Engineer: What is the target, and where does the binder sit on it?

Analyst: It is recombination endonuclease VII, or possibly one domain of it. The site is a mostly helical, lysine-rich surface with adjoining loops, and the binder is an antibody Fv. Nothing here has been made or assayed, so the structures and binding effects are all predictions.

Engineer: These are the sequences, each numbered sequentially rather than by an antibody scheme. HC marks the heavy chain and LC the light.

Target: MANRIQFNDFQKKSVYAKCNGKCAICGKPVKFKKMTIDHITPLSRGGTNDIKNLQLACKRCNSMKSNMTMDDMMGQISEILKYNRKQKLIRALGGIME

Starting binder: VH: EVQLVESGGGLVQPGKSLKLSCEASGFTLSDYDMHWVRQAPGRGLESVAYIDDDDDKIKYADAVKGRFTVSRDNAKNLLFLQMNILKSEDTAMYYCARQDFGDDYWGQGTMVTVSS VL: DIQMTQSPSSLPASLGDRVTINCQASQDTQLLINWYQQKPGKAPKLLIYYAKRRADGVPSRFSGSGSGRDSSFTISSLESEDIGSYYCQQHAIDPYTFGPGTKLEIK

How do they meet?

Analyst: LC Gln30, Leu32, Ala92 and Ile93 gather around the target's Phe10, while LC Asp94 and Tyr96 engage its Lys13. Farther along that helix, LC Tyr50, LC Arg53 and HC Phe101 meet the stretch from Tyr16 to Asn20. HC Asp53 and Asp54 reach the target's Lys33.

Engineer: Can you tell me whether LC Q30N damages the interface?

Analyst: No, it is predicted to benefit binding, and the variant becomes the current lead. In CDR-L1, Gln30 rests against the target's Phe10. Asparagine keeps that contact and also packs against Ser14 and hydrogen-bonds to it. The shorter side chain may place its amide better in this setting.

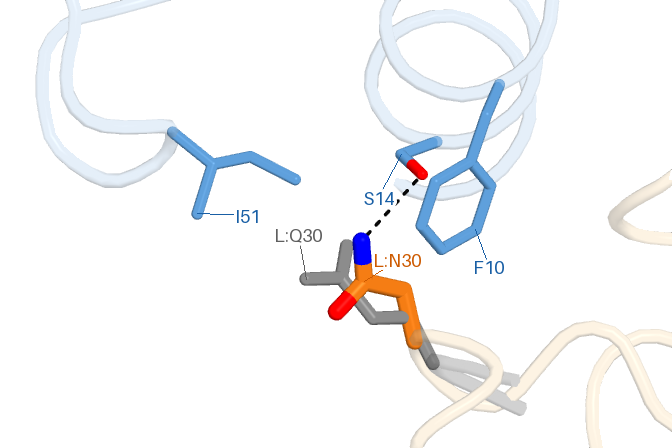
LC Q30N is shown near the target's Phe10, Ser14 and Ile51, with the old side chain gray, the new one orange and target residues blue. Dashes in these pictures mark polar contacts in a single prediction; the text follows the consensus of the predictions, so the two can differ.

Engineer: Claim: the LC Y96N variant and the current lead are predicted to bind about equally. True or false?

Analyst: True, so Tyr96 stays. This CDR-L3 tyrosine hydrogen-bonds to the target's Lys13, whereas asparagine makes no lasting contact. The LC His91 backbone picks up a bond to Lys13 and HC Phe101 meets the target's Phe32, which may compensate, although LC Asp94 now sits near the like-charged Asp9.

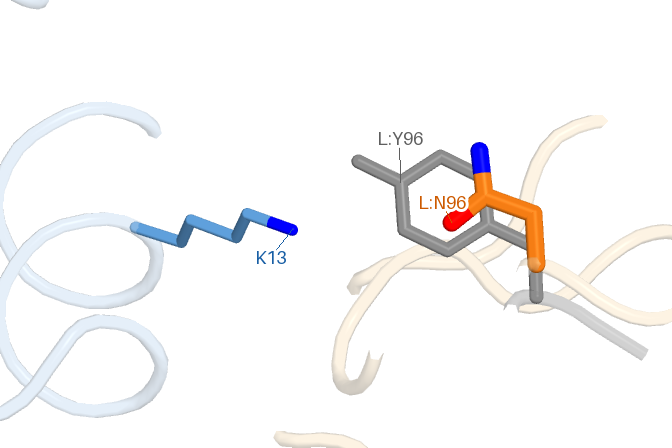
LC Y96N is shown with the target's Lys13.

Engineer: Tell me if LC N30Y compromises binding.

Analyst: Yes, predicted binding is severely compromised, and Asn30 is kept. The variant has no reliable bound arrangement, so its contacts are unknown. Asparagine fits against the target's Phe10 and Ser14, and a tyrosine ring is plausibly too bulky for that space.

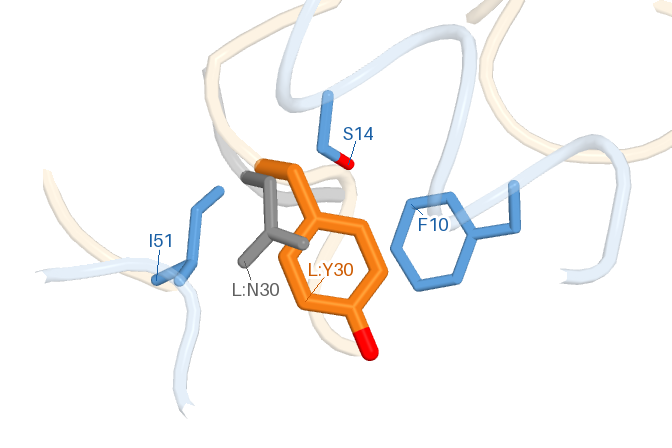
LC N30Y is laid onto the earlier design's pose beside the target's Phe10, Ser14 and Ile51.

Engineer: Is LC R53F+H91E worth synthesizing if I go by predicted affinity?

Analyst: No, it is expected to bind far worse, and neither mutation is kept. Arg53 in CDR-L2 hydrogen-bonds to the target's Asn20 and the Ala17 backbone, which a phenylalanine side chain cannot do. His91 in CDR-L3 only grazes Lys13, and glutamate might put a charge where it is poorly accommodated. The variant cannot be placed with confidence, and either mutation could be responsible.

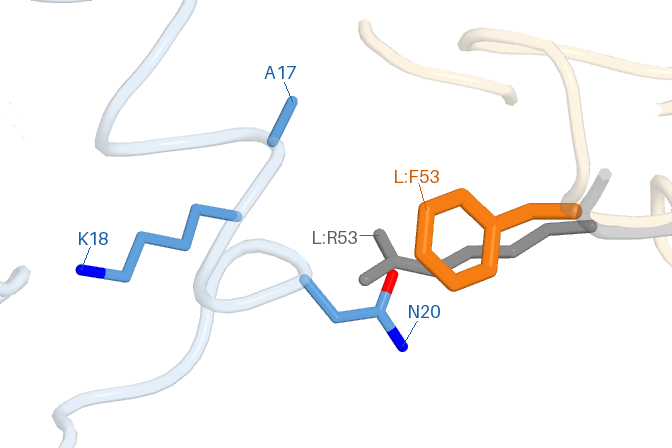
LC R53F is laid onto the earlier design's pose near the target's Ala17, Lys18 and Asn20.

Engineer: Does HC D56S + LC T29I damage the interface?

Analyst: No, the pair is predicted to improve binding, and both join the current lead. HC position 56 in CDR-H2 has no stable target contact before or after, and LC position 29 just brushes Phe10 either way. Elsewhere, HC Asp52 gains a salt bridge to the target's Lys33, and the LC His91 backbone bonds to Lys13. HC Phe101 leaves Ala17, and the hydrogen bonds from LC Asn30 to Ser14 and LC Tyr49 to Asn20 disappear. The benefit may come from the loops resettling, but neither mutation can be credited alone.

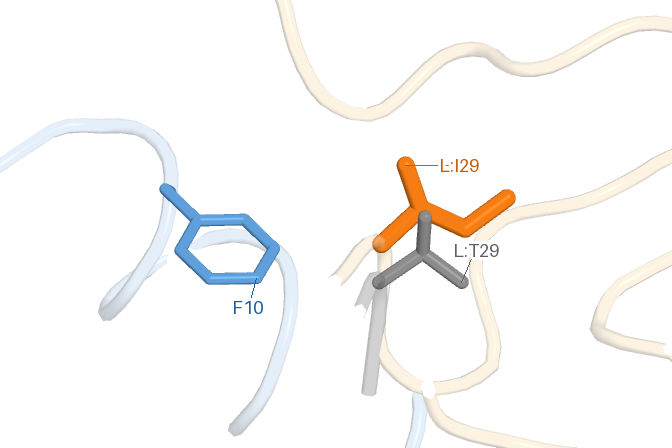
LC T29I is shown beside the target's Phe10.

Engineer: Claim: HC F101K is expected to bind about as well as the current lead. True or false?

Analyst: False; it is predicted to bind better and takes over as the current lead. In CDR-H3, Phe101 lies against the target's Tyr16 and Phe32. Lysine keeps only the Tyr16 contact, while LC Ile93 gains packing against Phe10. A slimmer, more flexible side chain may let the antibody seat better, though these contacts don't settle the cause.

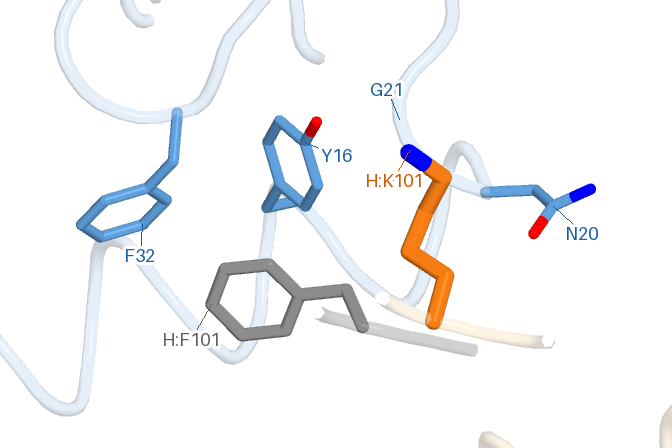
HC F101K is shown with the target's Tyr16, Asn20, Gly21 and Phe32.

Engineer: Tell me whether LC L32N compromises binding.

Analyst: Yes, drastically in the prediction, so Leu32 remains. This CDR-L1 leucine nestles against the target's Phe10 and Lys13, and with asparagine no dependable complex emerges. A polar amide is probably a poor substitute for leucine's hydrophobic fit against an aromatic ring and a lysine's carbon chain.

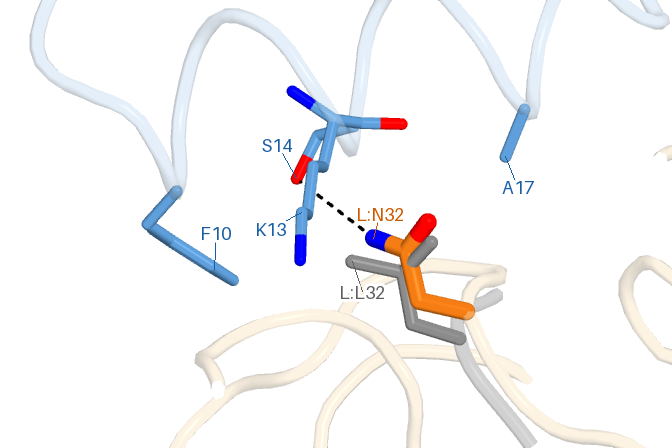
LC L32N is shown with the target's Phe10, Lys13, Ser14 and Ala17.

Engineer: Would LC D28N be worth making for a predicted gain in affinity?

Analyst: Probably not; predicted binding looks unchanged, and Asp28 stays. Aspartate in CDR-L1 leans on the target's Phe10, while asparagine only skims it. LC Asn30 regains its hydrogen bond to Ser14, but LC Ile93 loses its Phe10 contact. These shifts may cancel, and the negative charge seems dispensable.

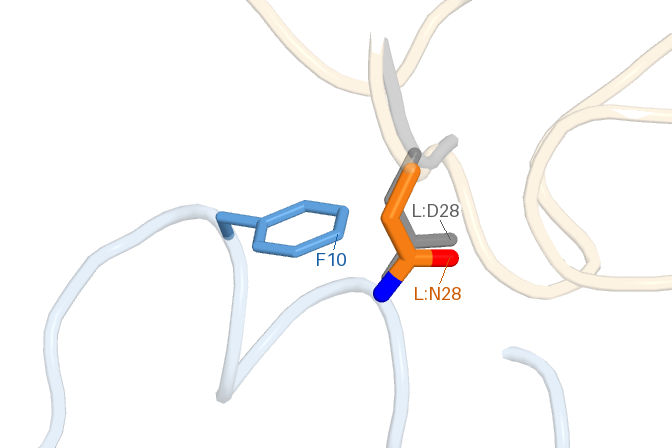
LC D28N is shown beside the target's Phe10.

Engineer: Would HC D103L + LC L31I+R54L+H91Q harm the interface?

Analyst: No, modelled binding benefits, and all four enter the current lead. In CDR-L1, Leu31 only grazes the target's Ala17 and Lys18, whereas isoleucine packs against Ala17, a small nonpolar partner. LC position 91 stays at the fringe of Lys13, and neither HC 103 nor LC 54 holds a target contact before or after. HC Lys101 now packs against the target's Asn20 and hydrogen-bonds to its side chain and backbone. A closer fit along this stretch could explain the gain, which belongs to the set as a whole.

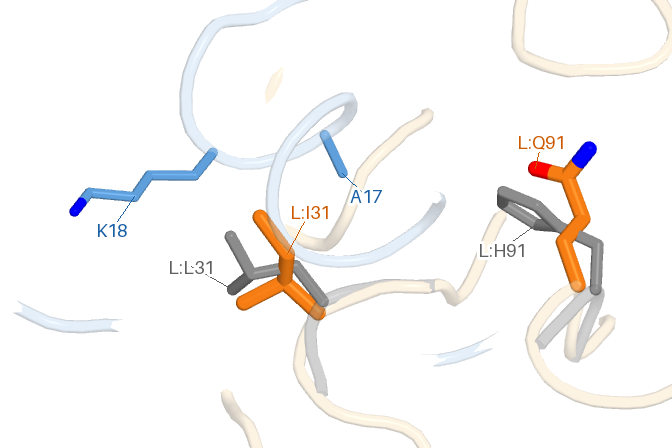
LC L31I and H91Q are shown with the target's Ala17 and Lys18.

Engineer: Claim: LC I29L and the current lead are predicted to bind about equally. True or false?

Analyst: True, their computed binding is comparable, and Ile29 is retained. Both side chains make only glancing contact with the target's Phe10. Exchanging similar hydrophobic residues at the margin probably changes little.

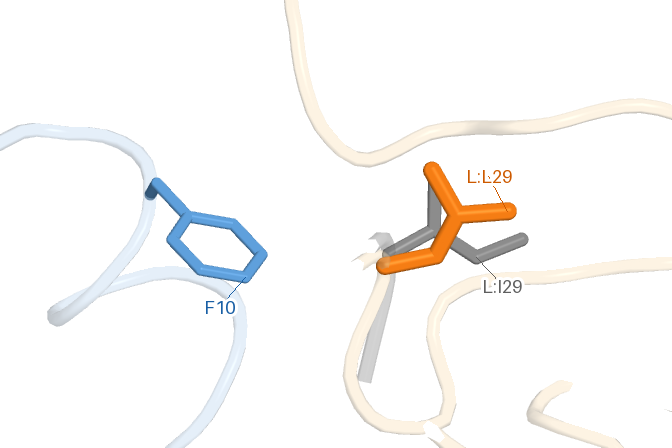
LC I29L is shown beside the target's Phe10.

Engineer: Tell me if HC K101L + LC D94E compromises binding.

Analyst: No, predicted binding is intact but no better, so the current lead stands. Leucine gives up Lys101's hydrogen bonds to the target's Asn20 and only brushes that residue and Tyr16. Glutamate at LC 94 preserves both the Lys13 salt bridge and the unfavorable closeness to Asp9. The LC Ala92 backbone gains a bond to Lys13, while LC Leu32 loses contact with Ala17. Lysine's bonds to Asn20 therefore look replaceable, at least in this pairing.

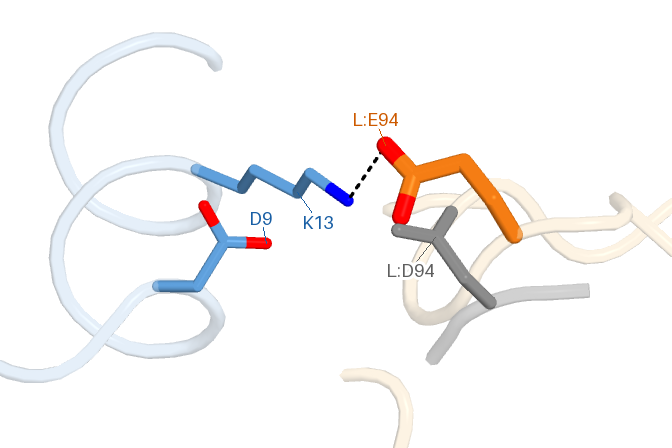
LC D94E is shown with the target's Asp9 and Lys13.

Engineer: Is LC L32W+R53Y worth synthesizing if I want higher predicted affinity?

Analyst: No, it is expected to bind much worse, and both are discarded. In the current lead, Leu32 fits among the target's Phe10, Lys13 and Ala17, and Arg53 lies against Asn20. The variant yields no trustworthy binding geometry. Tryptophan could overfill leucine's space, and tyrosine may suit the polar Asn20 edge less than flexible arginine does, but the effects cannot be separated.

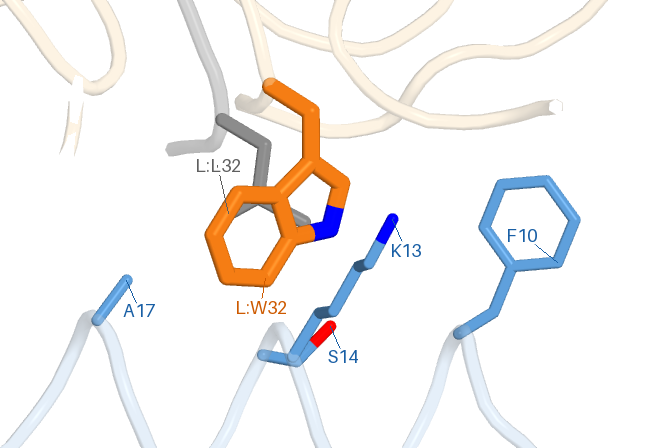
LC L32W is shown with the target's Phe10, Lys13, Ser14 and Ala17.

Engineer: Can you say whether HC D31N damages the interface?

Analyst: No, binding is expected to hold at about the same level, and Asp31 stays. This CDR-H1 residue hydrogen-bonds through its backbone to the target's Lys31, while asparagine leaves only a faint contact. That suggests neither the bond nor the charge contributes much.

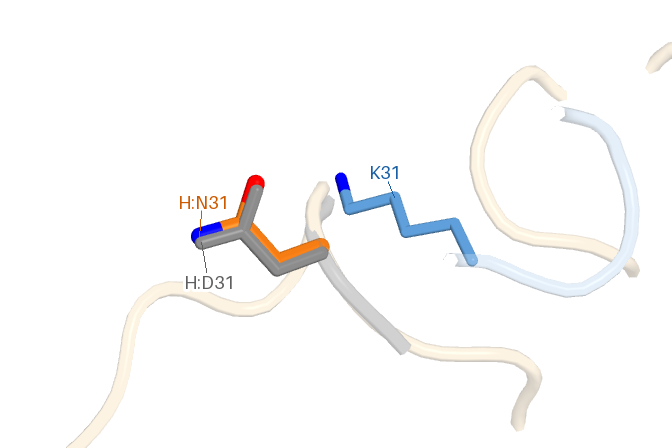
HC D31N is shown beside the target's Lys31.

Engineer: Claim: HC D52N+S56P + LC D28T+D94L is expected to bind about as well as the current lead. True or false?

Analyst: False; predicted binding is worse, and none is carried forward. HC Asp52 forms a salt bridge with the target's Lys33, and HC Ser56 by now hydrogen-bonds to it. Asparagine and proline lose those links. Leucine at LC 94 removes the repulsion from Asp9, but also the salt bridge to Lys13. Threonine at LC 28 still packs against Phe10, and LC Asn30 recovers its Ser14 bond. Losing partners for the lysines is a plausible cause, though no single mutation is isolated.

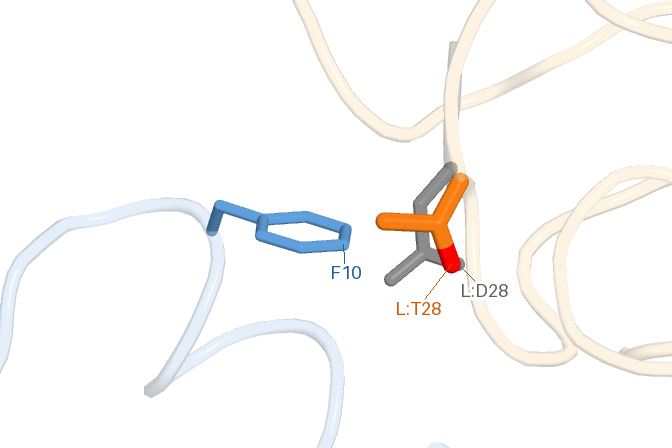
LC D28T is shown beside the target's Phe10.

Engineer: Tell me if LC N30Q compromises binding.

Analyst: No, modelled binding is about the same, and Asn30 is retained. Both amides pack against the target's Phe10 and Ser14, although LC Asp28 loses its Phe10 contact in the variant. Asparagine's earlier advantage seems to depend on its surroundings, since in the current lead it lacks the Ser14 hydrogen bond.

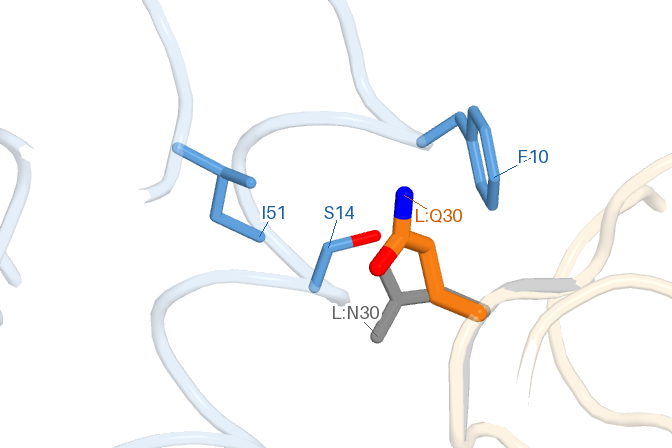
LC N30Q is shown near the target's Phe10, Ser14 and Ile51.

Engineer: Which design comes out best overall?

Analyst: The one carrying HC D56S+F101K+D103L and LC T29I+Q30N+L31I+R54L+H91Q. It is predicted to bind far better than the starting antibody, with moderate confidence in the modelled interface.

Final binder: VH: EVQLVESGGGLVQPGKSLKLSCEASGFTLSDYDMHWVRQAPGRGLESVAYIDDDDSKIKYADAVKGRFTVSRDNAKNLLFLQMNILKSEDTAMYYCARQDKGLDYWGQGTMVTVSS VL: DIQMTQSPSSLPASLGDRVTINCQASQDINILINWYQQKPGKAPKLLIYYAKRLADGVPSRFSGSGSGRDSSFTISSLESEDIGSYYCQQQAIDPYTFGPGTKLEIK

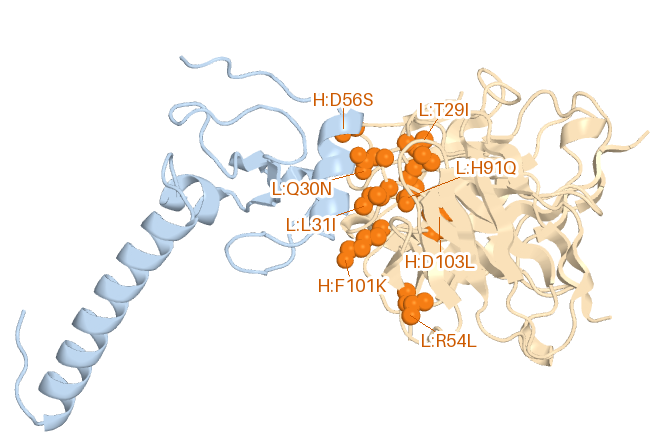
The whole final complex shows the target in pale blue and the binder in pale orange, with side chains that differ from the start as orange spheres.

Engineer: So what does this target want from a binder?

Analyst: The predictions favor a close fit along the helix face bearing Phe10, Lys13 and Ala17. The clearest preference is for hydrophobic, moderately sized leucine at LC 32, with LC Ile31, Ala92 and Ile93 adding nonpolar contact and an amide side chain at LC 30.

Around that patch, they favor acidic partners for the target's lysines: aspartate or glutamate at LC 94 for Lys13, and HC Asp52, Asp53 and Asp54, helped by Ser56, for Lys33. Near Asn20, they support keeping LC Tyr50 and Arg53, with a nonaromatic chain such as lysine at HC 101. LC 28, 29 and 96 and HC 31 tolerate the single substitutions tried.

They argue against tyrosine at LC 30 and asparagine at LC 32. Tryptophan at LC 32, aromatic rings at LC 53, glutamate at LC 91 and stripping the lysines of their partners also look risky, although that evidence comes only from combined mutations.